# Reshaping a nanobody against a NifU C-terminal domain protein

The target was the NIF system FeS cluster assembly NifU C-terminal domain-containing protein from the Parcubacteria group.

Target sequence: MQKNKSTNKNIIDQIKKEIDKLRPFIQEDGGDVEFVSFDKKTGTVEVELMGHCVGCPLSTITLKQGLEKNLQQAVPEVKEVIAI

Starting nanobody (VHH): EVQLLESGGGLVQPGGSLRLSCAASGFTSRRDLDSWVRQAPGKGPEWVSGIVDSIGLIYYADSVQGRFTISRDNSKNTLYLQMNSLRAEDTAVYYCARAEFSFLKTPEESLAYGSRGQGTLVTVSS

Predicted complex (target, then binder):
Amino acid sequence: MQKNKSTNKNIIDQIKKEIDKLRPFIQEDGGDVEFVSFDKKTGTVEVELMGHCVGCPLSTITLKQGLEKNLQQAVPEVKEVIAI
Amino acid sequence: EVQLLESGGGLVQPGGSLRLSCAASGFTSRRDLDSWVRQAPGKGPEWVSGIVDSIGLIYYADSVQGRFTISRDNSKNTLYLQMNSLRAEDTAVYYCARAEFSFLKTPEESLAYGSRGQGTLVTVSS
């Protein structure tokens, strides 16, 4: 039986790592993204979009899909990414 | 200047499989979006799948999700499309395409300014 387990923190660290891999490409487009929260019960990651990504309809489609698919492949607990 | 050459098309029965290849020549970029686009007889072009290999992003159209797999062999500068569980509606000329990727555009919008090959015909017929 494991005495000390911090599963949610490990998941969040992995999520942040995967987002950081994408940030240089997002920044080259004039935007940025920041991790806000992860709800383990729903599998929902919240992110904040910044710069040219804010208010652009296409950033919701391409960026959300890219973040979701990238995160889901690396972090199976992630089910959805939403922007706030 | 990039040149793209598709191969691997042919006649296949419904439920069958095919693997398409696209040989690329010329320089590559970290921002390359490599895609497959298909055009069925009498229809407009339909984007099928894309990959931005440098950052591991893969996209599929809903119509092919779960049946097709895009991949790339960087040592050969070659793009692949593994097509499984083929249906009659998959009948089309398949083009390989390359454009500059942007998070601010759809794959279709990016490819409007890109390059594409001459295509390879896939016929799915019972």

All structures and binding effects described here were computed, and none should be taken as an experimental measurement.

## The CDR3 flank and the CDR2 edge

Round 1 introduced p.Ala112Glu + p.Tyr113Asp (numbered sequentially along the chain) at CDR3 positions with no steady target contact. Relative to the starting design, the pair made a roughly equivalent predicted binder. Neither acidic side chain engaged the target, which probably explained the indifference, and the starting design remained the current lead.

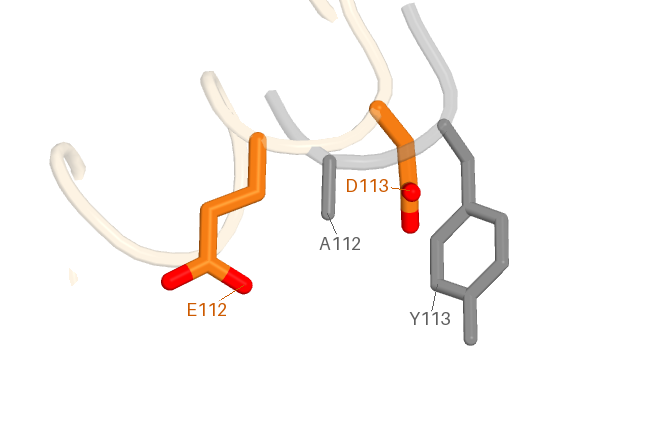
The site of p.Ala112Glu + p.Tyr113Asp, with old side chains gray and new ones orange; target residues, blue in other close-ups, were too distant to draw. Only one of the repeated predictions is pictured each time, with dashes for its possible hydrogen bonds; some don't hold up in repeat predictions, and the text doesn't count them.

Round 2 tried p.Ser54Lys + p.Ser102Ala. Ser54 in CDR2 had grazed target Phe25, and Ser102 in CDR3 had grazed target Asp29 and Thr62. With these mutations, predicted binding got worse. No reliable bound arrangement emerged, so the lysine's added bulk and charge could not be separated from the lost hydroxyl at 102.

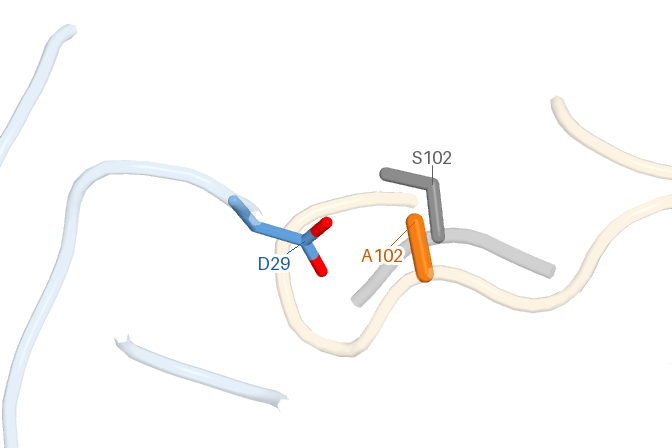
The p.Ser102Ala mutation beside target Asp29.

Round 3 combined p.Tyr59Ser + p.Ser102His. Unlike the lightly engaged Ser102, Tyr59 in CDR2 had hydrogen-bonded to the backbone of target Thr62 and rested against Gln65. In this variant, the modelled interaction was weakened. Its contacts were uncertain, but serine was probably too short to replace the tyrosine.

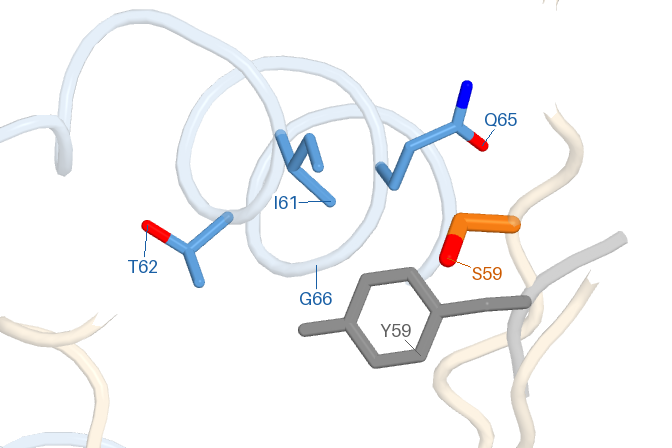
The p.Tyr59Ser mutation with target Ile61, Thr62, Gln65 and Gly66.

Round 4 made p.Gly56Ala in CDR2, where glycine had brushed target Asn70 and Gln73. Against the current lead, it was predicted to leave binding about unchanged. The alanine backbone hydrogen-bonded to target Asn70, a contact needing no side chain. The methyl group seemed merely tolerated and was not kept.

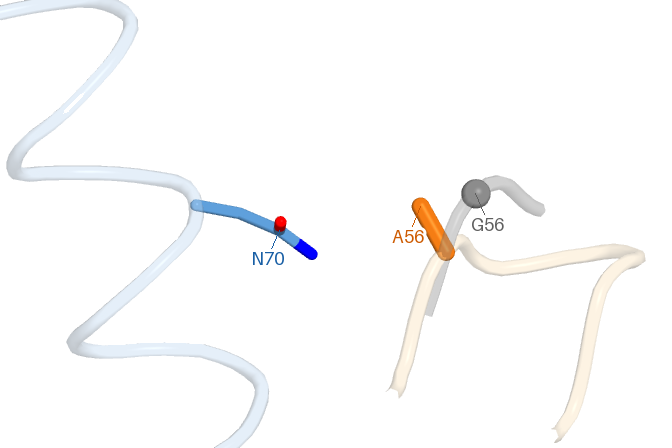
The p.Gly56Ala mutation beside target Asn70.

Round 5 paired p.Ser54Gly + p.Tyr59Arg, altering the serine near target Phe25 and the tyrosine on target Thr62 and Gln65. The predicted effect on binding was negative. The variant could not be placed confidently; glycine may have loosened the loop, or flexible arginine may have substituted poorly for a flat ring.

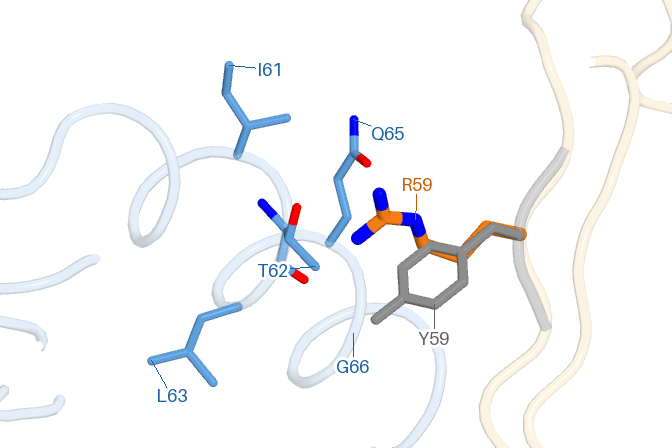
The p.Tyr59Arg mutation overlaid on the earlier design's pose, near target Thr62, Gln65 and Gly66.

## Around target Phe25 and Thr62

Round 6 introduced p.Ser54Asn + p.Ile55Arg. Ser54 had skimmed target Phe25, while Ile55 had packed against both Leu22 and Phe25 on that helix. Relative to the current lead, the pair made a poorer predicted binder. No dependable pose resulted, though a charged arginine plausibly suited this hydrophobic patch badly.

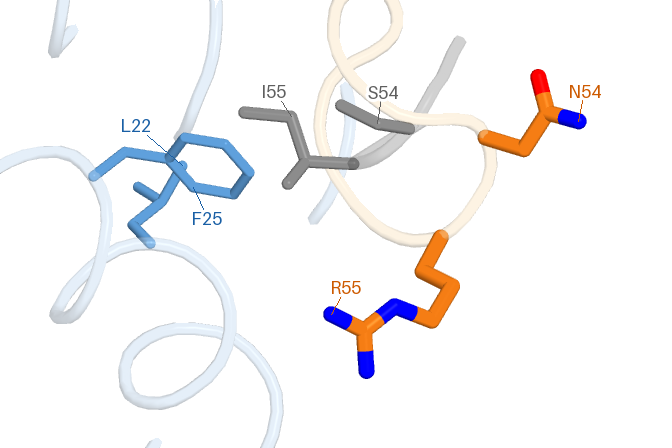
The p.Ser54Asn + p.Ile55Arg mutations with target Leu22 and Phe25.

Round 7 tested p.Arg31Ser + p.Phe103Met + p.Thr106Leu. Arg31 in CDR1 had lain against target Phe25 and formed salt bridges with Glu28 and Asp29. In CDR3, Phe103 had nestled among target Phe25, Ile26, Thr62 and Leu63, its backbone bonded to Asp29, while Thr106 had grazed target Leu58 and Thr62. Here, computed binding got worse. The geometry was unresolved, but losing either the positive charge or the aromatic ring could have been responsible.

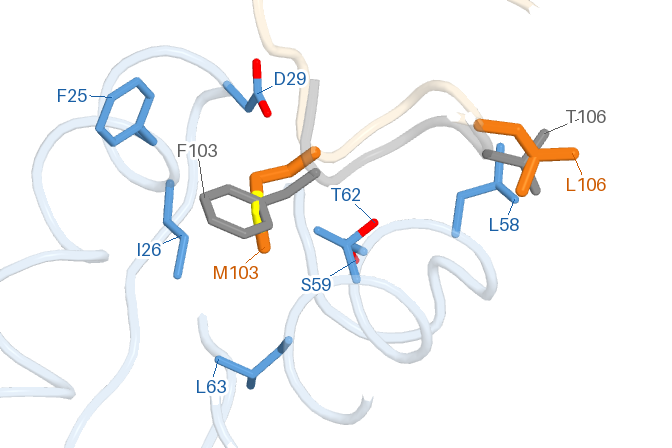
The p.Phe103Met + p.Thr106Leu mutations with target Phe25, Ile26, Asp29, Leu58, Thr62 and Leu63.

Round 8 applied p.Arg31Ile + p.Gly56Tyr + p.Ser102Phe, replacing the same salt-bridging arginine and small residues near target Asn70 and Asp29. In this variant, the predicted interaction was weakened, and no clear pose emerged. Isoleucine could not pair with the target's acids, and the new rings may have crowded the interface.

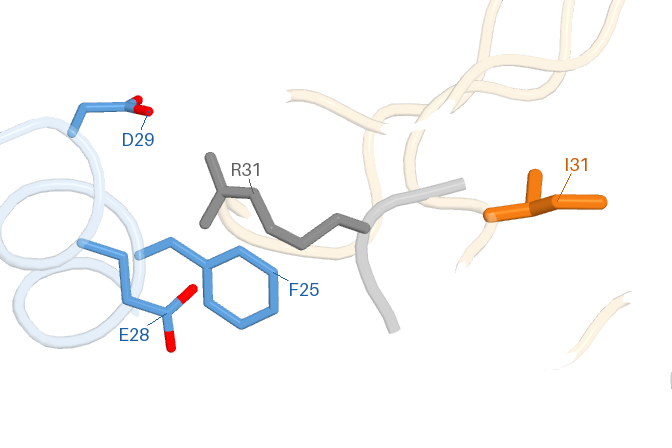
The p.Arg31Ile mutation overlaid on the earlier design's pose, with target Phe25, Glu28 and Asp29.

Round 9 made p.Tyr59Asn alone, at the contact with target Thr62 and Gln65. Against the current lead, it was predicted to leave a poorer binder. Although the new contacts were uncertain, this isolated the tyrosine's value. Together with the serine and arginine variants, it suggested that polarity alone could not replace a ring carrying a well-placed hydroxyl.

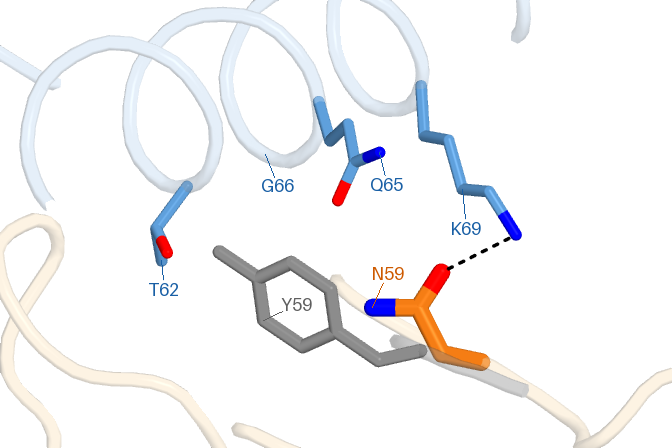
The p.Tyr59Asn mutation with target Thr62, Gln65, Gly66 and Lys69.

## The target's acidic patch and its neighbours

Round 10 introduced p.Leu104Lys + p.Thr106Lys in CDR3. Leu104 had packed against target Asp29, His52 and Cys53, and Thr106 had lightly touched target Leu58 and Thr62. The predicted effect on binding was positive, and the variant replaced the starting design as the current lead.

Lys104 kept only the Asp29 contact, while Lys106 skimmed target Ser59, Ile61 and Thr62. Binder Tyr59 gained packing on target Thr62, as did binder Phe103 on target Asp29. Positive charge near the acidic patch may have helped, although no new salt bridge appeared and neither lysine was tested alone.

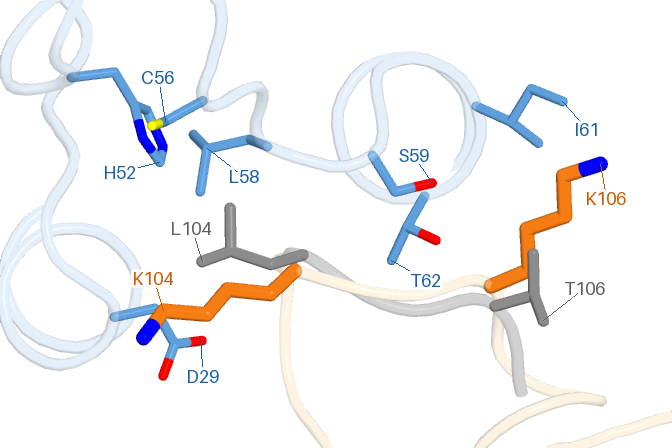
The p.Leu104Lys + p.Thr106Lys mutations with target Asp29, His52, Leu58, Ser59, Ile61 and Thr62.

Round 11 tried p.Arg30Tyr + p.Gly56Asp + p.Ser110Leu. Arg30 in CDR1 had leaned on target Phe25 and salt-bridged Glu28, Gly56 had brushed target Asn70, and Ser110 had lacked steady contact. Relative to the current lead, the combination made a far poorer predicted binder. No pose was trustworthy, but the shift toward negative charge may have been unfavorable near the target's acids.

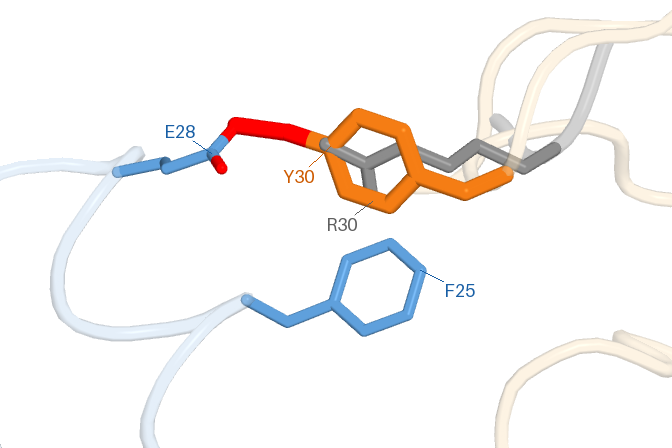
The p.Arg30Tyr mutation with target Phe25 and Glu28.

Round 12 combined p.Arg31Thr + p.Phe103His. Arg31 had engaged target Phe25, Glu28 and Asp29, while Phe103 had packed among target Phe25, Ile26, Asp29 and Leu63. With this pair, predicted binding got much worse. The contacts could not be established, but threonine lacked the charge for salt bridges, and the smaller, more polar histidine probably fitted the largely hydrophobic site poorly.

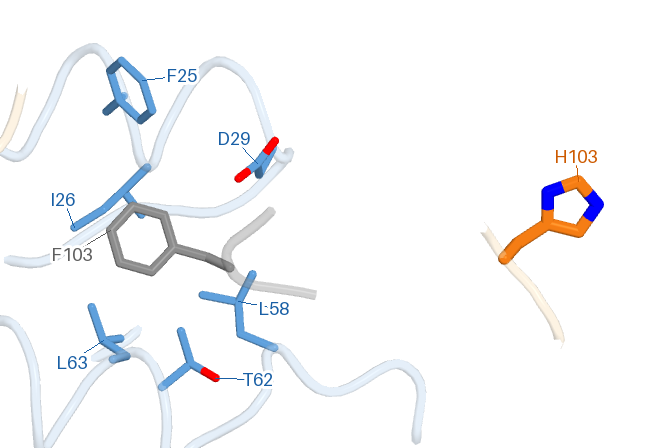
The p.Phe103His mutation overlaid on the earlier design's pose, near target Phe25, Ile26, Asp29 and Leu63.

Round 13 made p.Ile55Leu, where isoleucine had contacted target Leu22 and Phe25. In this variant, the modelled interaction was strengthened, and it became the current lead. Leu55 packed on Phe25 alone. Binder Arg31 exchanged its packing on that residue for a hydrogen bond to its backbone, and binder Arg30 lost its salt bridge with target Glu28. Moving the side-chain branch outward may have eased the fit, but the contacts did not clearly explain the gain.

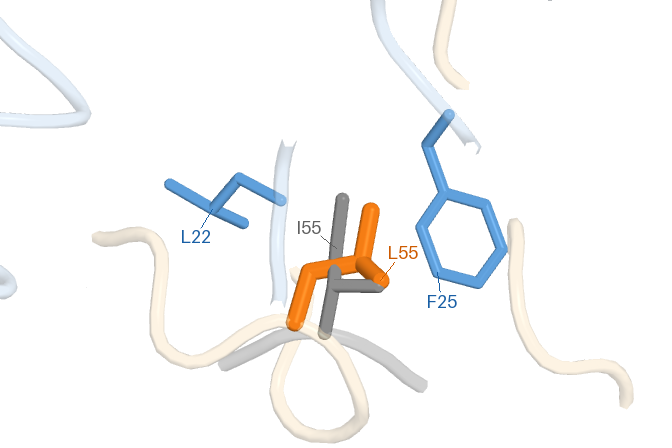
The p.Ile55Leu mutation with target Leu22 and Phe25.

Round 14 placed p.Leu55Trp + p.Lys104Tyr at positions touching target Phe25 and Asp29, respectively. Against the current lead, these were predicted to leave a far poorer binder. Trp55 additionally reached target Pro24, and Tyr104 reached target Ser59. Around target Phe25, binder Arg31, Val52 and Leu57 gained packing, but Arg30 lost its contact and Arg31 its hydrogen bond. The extra packing apparently could not offset a disturbed fit or the lost charge.

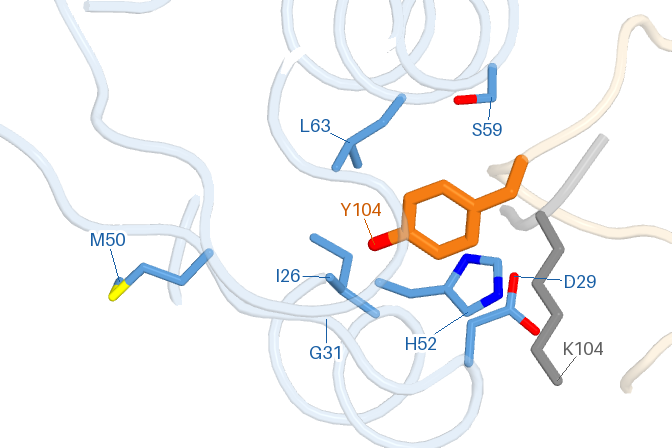
The p.Lys104Tyr mutation with target Ile26, Asp29, His52, Ser59 and Leu63.

## Along the target helices

Round 15 introduced p.Phe101Ser + p.Lys105Thr in CDR3. Phe101 had rested on target Thr62, to which the Lys105 backbone had hydrogen-bonded. The predicted effect on binding was strongly negative, with no convincing complex. Losing the ring may have removed support, or branched threonine may have altered the loop's backbone.

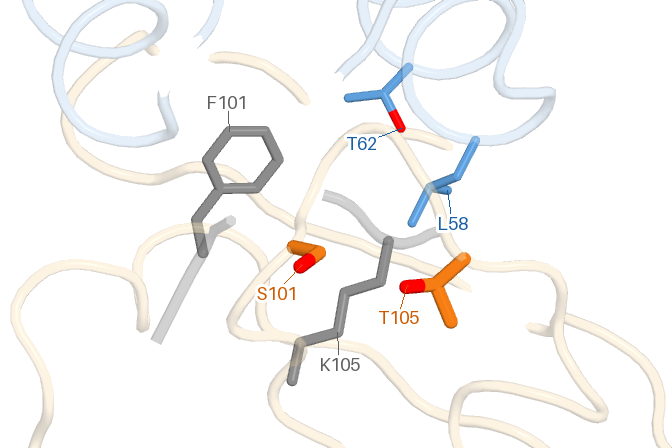
The p.Phe101Ser + p.Lys105Thr mutations with target Leu58 and Thr62.

Round 16 tested p.Ile58Leu in CDR2, where isoleucine had grazed target Gln65, Lys69 and Gln73. Relative to the current lead, it made a roughly equivalent predicted binder and was set aside. Leu58 packed against target Lys69 and Gln73, but closer contact with these flexible polar side chains seemed worth little alone.

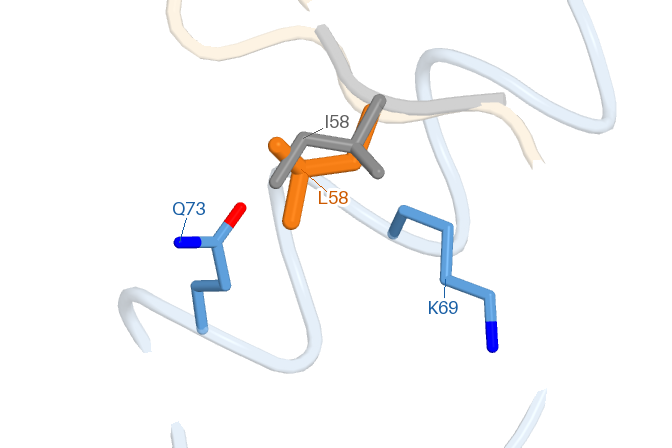
The p.Ile58Leu mutation with target Lys69 and Gln73.

Round 17 combined p.Arg30Tyr + p.Leu55Ile + p.Ser102Thr. Arg30 and Leu55 had lain against target Phe25, and Ser102 had brushed target Asp29 and Thr62. This time, predicted binding got much worse. Tyr30 hydrogen-bonded to target Glu28, Thr102 bonded to target Asp29, and Ile55 regained target Leu22. However, binder Gly56, Leu57 and Tyr59 lost contacts with target Asn70, Leu22 and Gln65, respectively. Removing Arg30's charge and undoing round 13 were both plausible causes.

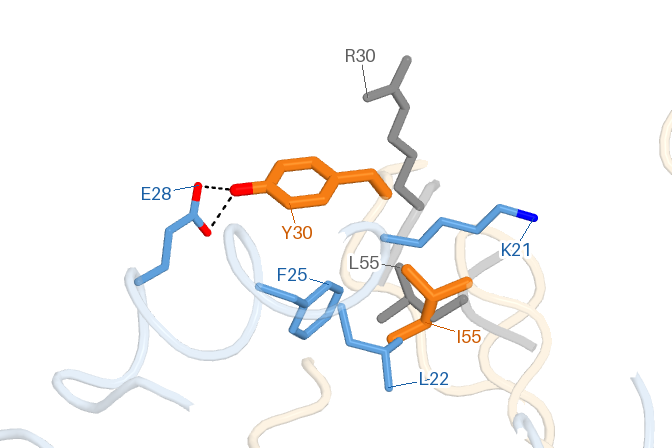
The p.Arg30Tyr + p.Leu55Ile mutations with target Lys21, Leu22, Phe25 and Glu28.

Round 18 made p.Phe103Trp, changing the ring seated among target Phe25, Ile26, Asp29 and Leu63. In this variant, the predicted interaction was greatly weakened, and no reliable pose remained. Tryptophan was probably too large. The methionine and histidine variants, though they carried other mutations, also fitted a specific preference for phenylalanine's shape.

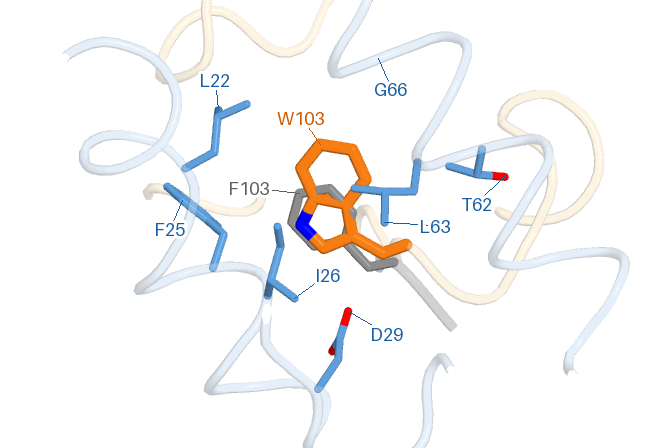
The p.Phe103Trp mutation with target Leu22, Phe25, Ile26, Asp29, Thr62 and Leu63.

Round 19 joined p.Gly56Asn + p.Ile58Leu + p.Ser102Thr. The Gly56 backbone had bonded to target Asn70, Ile58 had skimmed target Gln65, Lys69 and Gln73, and Ser102 had grazed target Asp29 and Thr62. Against the current lead, the combination was predicted to leave a better binder, and it was kept.

Asn56 retained the backbone bond and added a hydrogen bond to target Gln73. Leu58 packed against target Lys69 and Gln73, and Thr102 bonded to target Asp29. Firming up these loose contacts probably helped, but no single mutation earned the credit: Leu58 had been neutral alone, and Thr102 had also appeared in a much poorer variant.

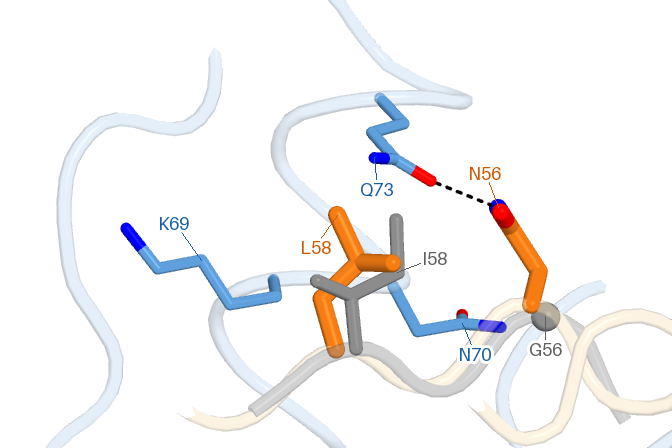
The p.Gly56Asn + p.Ile58Leu mutations with target Lys69, Asn70 and Gln73.

## The whole interface

The best design, from round 19, carried p.Ile55Leu + p.Gly56Asn + p.Ile58Leu + p.Ser102Thr + p.Leu104Lys + p.Thr106Lys. It was predicted to bind far better than the starting nanobody, with moderate confidence in the modelled interface.

Final sequence: EVQLLESGGGLVQPGGSLRLSCAASGFTSRRDLDSWVRQAPGKGPEWVSGIVDSLNLLYYADSVQGRFTISRDNSKNTLYLQMNSLRAEDTAVYYCARAEFTFKKKPEESLAYGSRGQGTLVTVSS

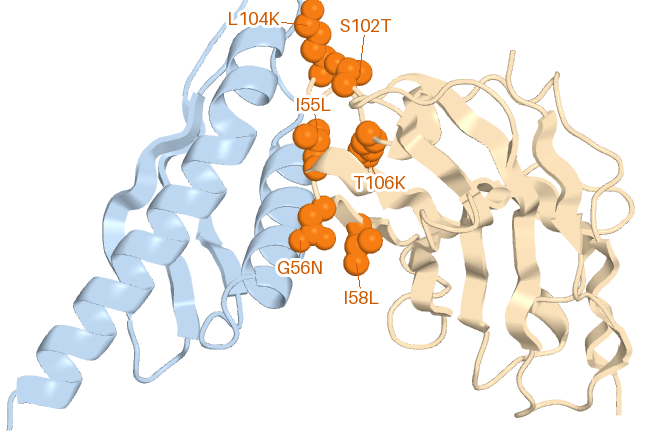
The final complex, with the target pale blue, the binder pale orange and side chains differing from the start as orange spheres.

The predictions favored a binder anchored by Phe103 among target Phe25, Ile26 and Leu63, with Tyr59, Phe101 and the Lys105 backbone holding target Thr62. They preferred leucine at binder position 55 against target Phe25, and positive side chains at 30, 31 and 104 near target Glu28 and Asp29, accompanied by lysine at 106. At the edges, they favored modest hydrogen-bonding residues at 56 and 102 together with leucine at 58.

They argued against replacing binder Tyr59 or Phe103 and, less directly, against removing the CDR1 arginines or putting charged or very bulky residues at 55. Added contacts were no guarantee of better predicted binding, especially when they came at the expense of existing ones.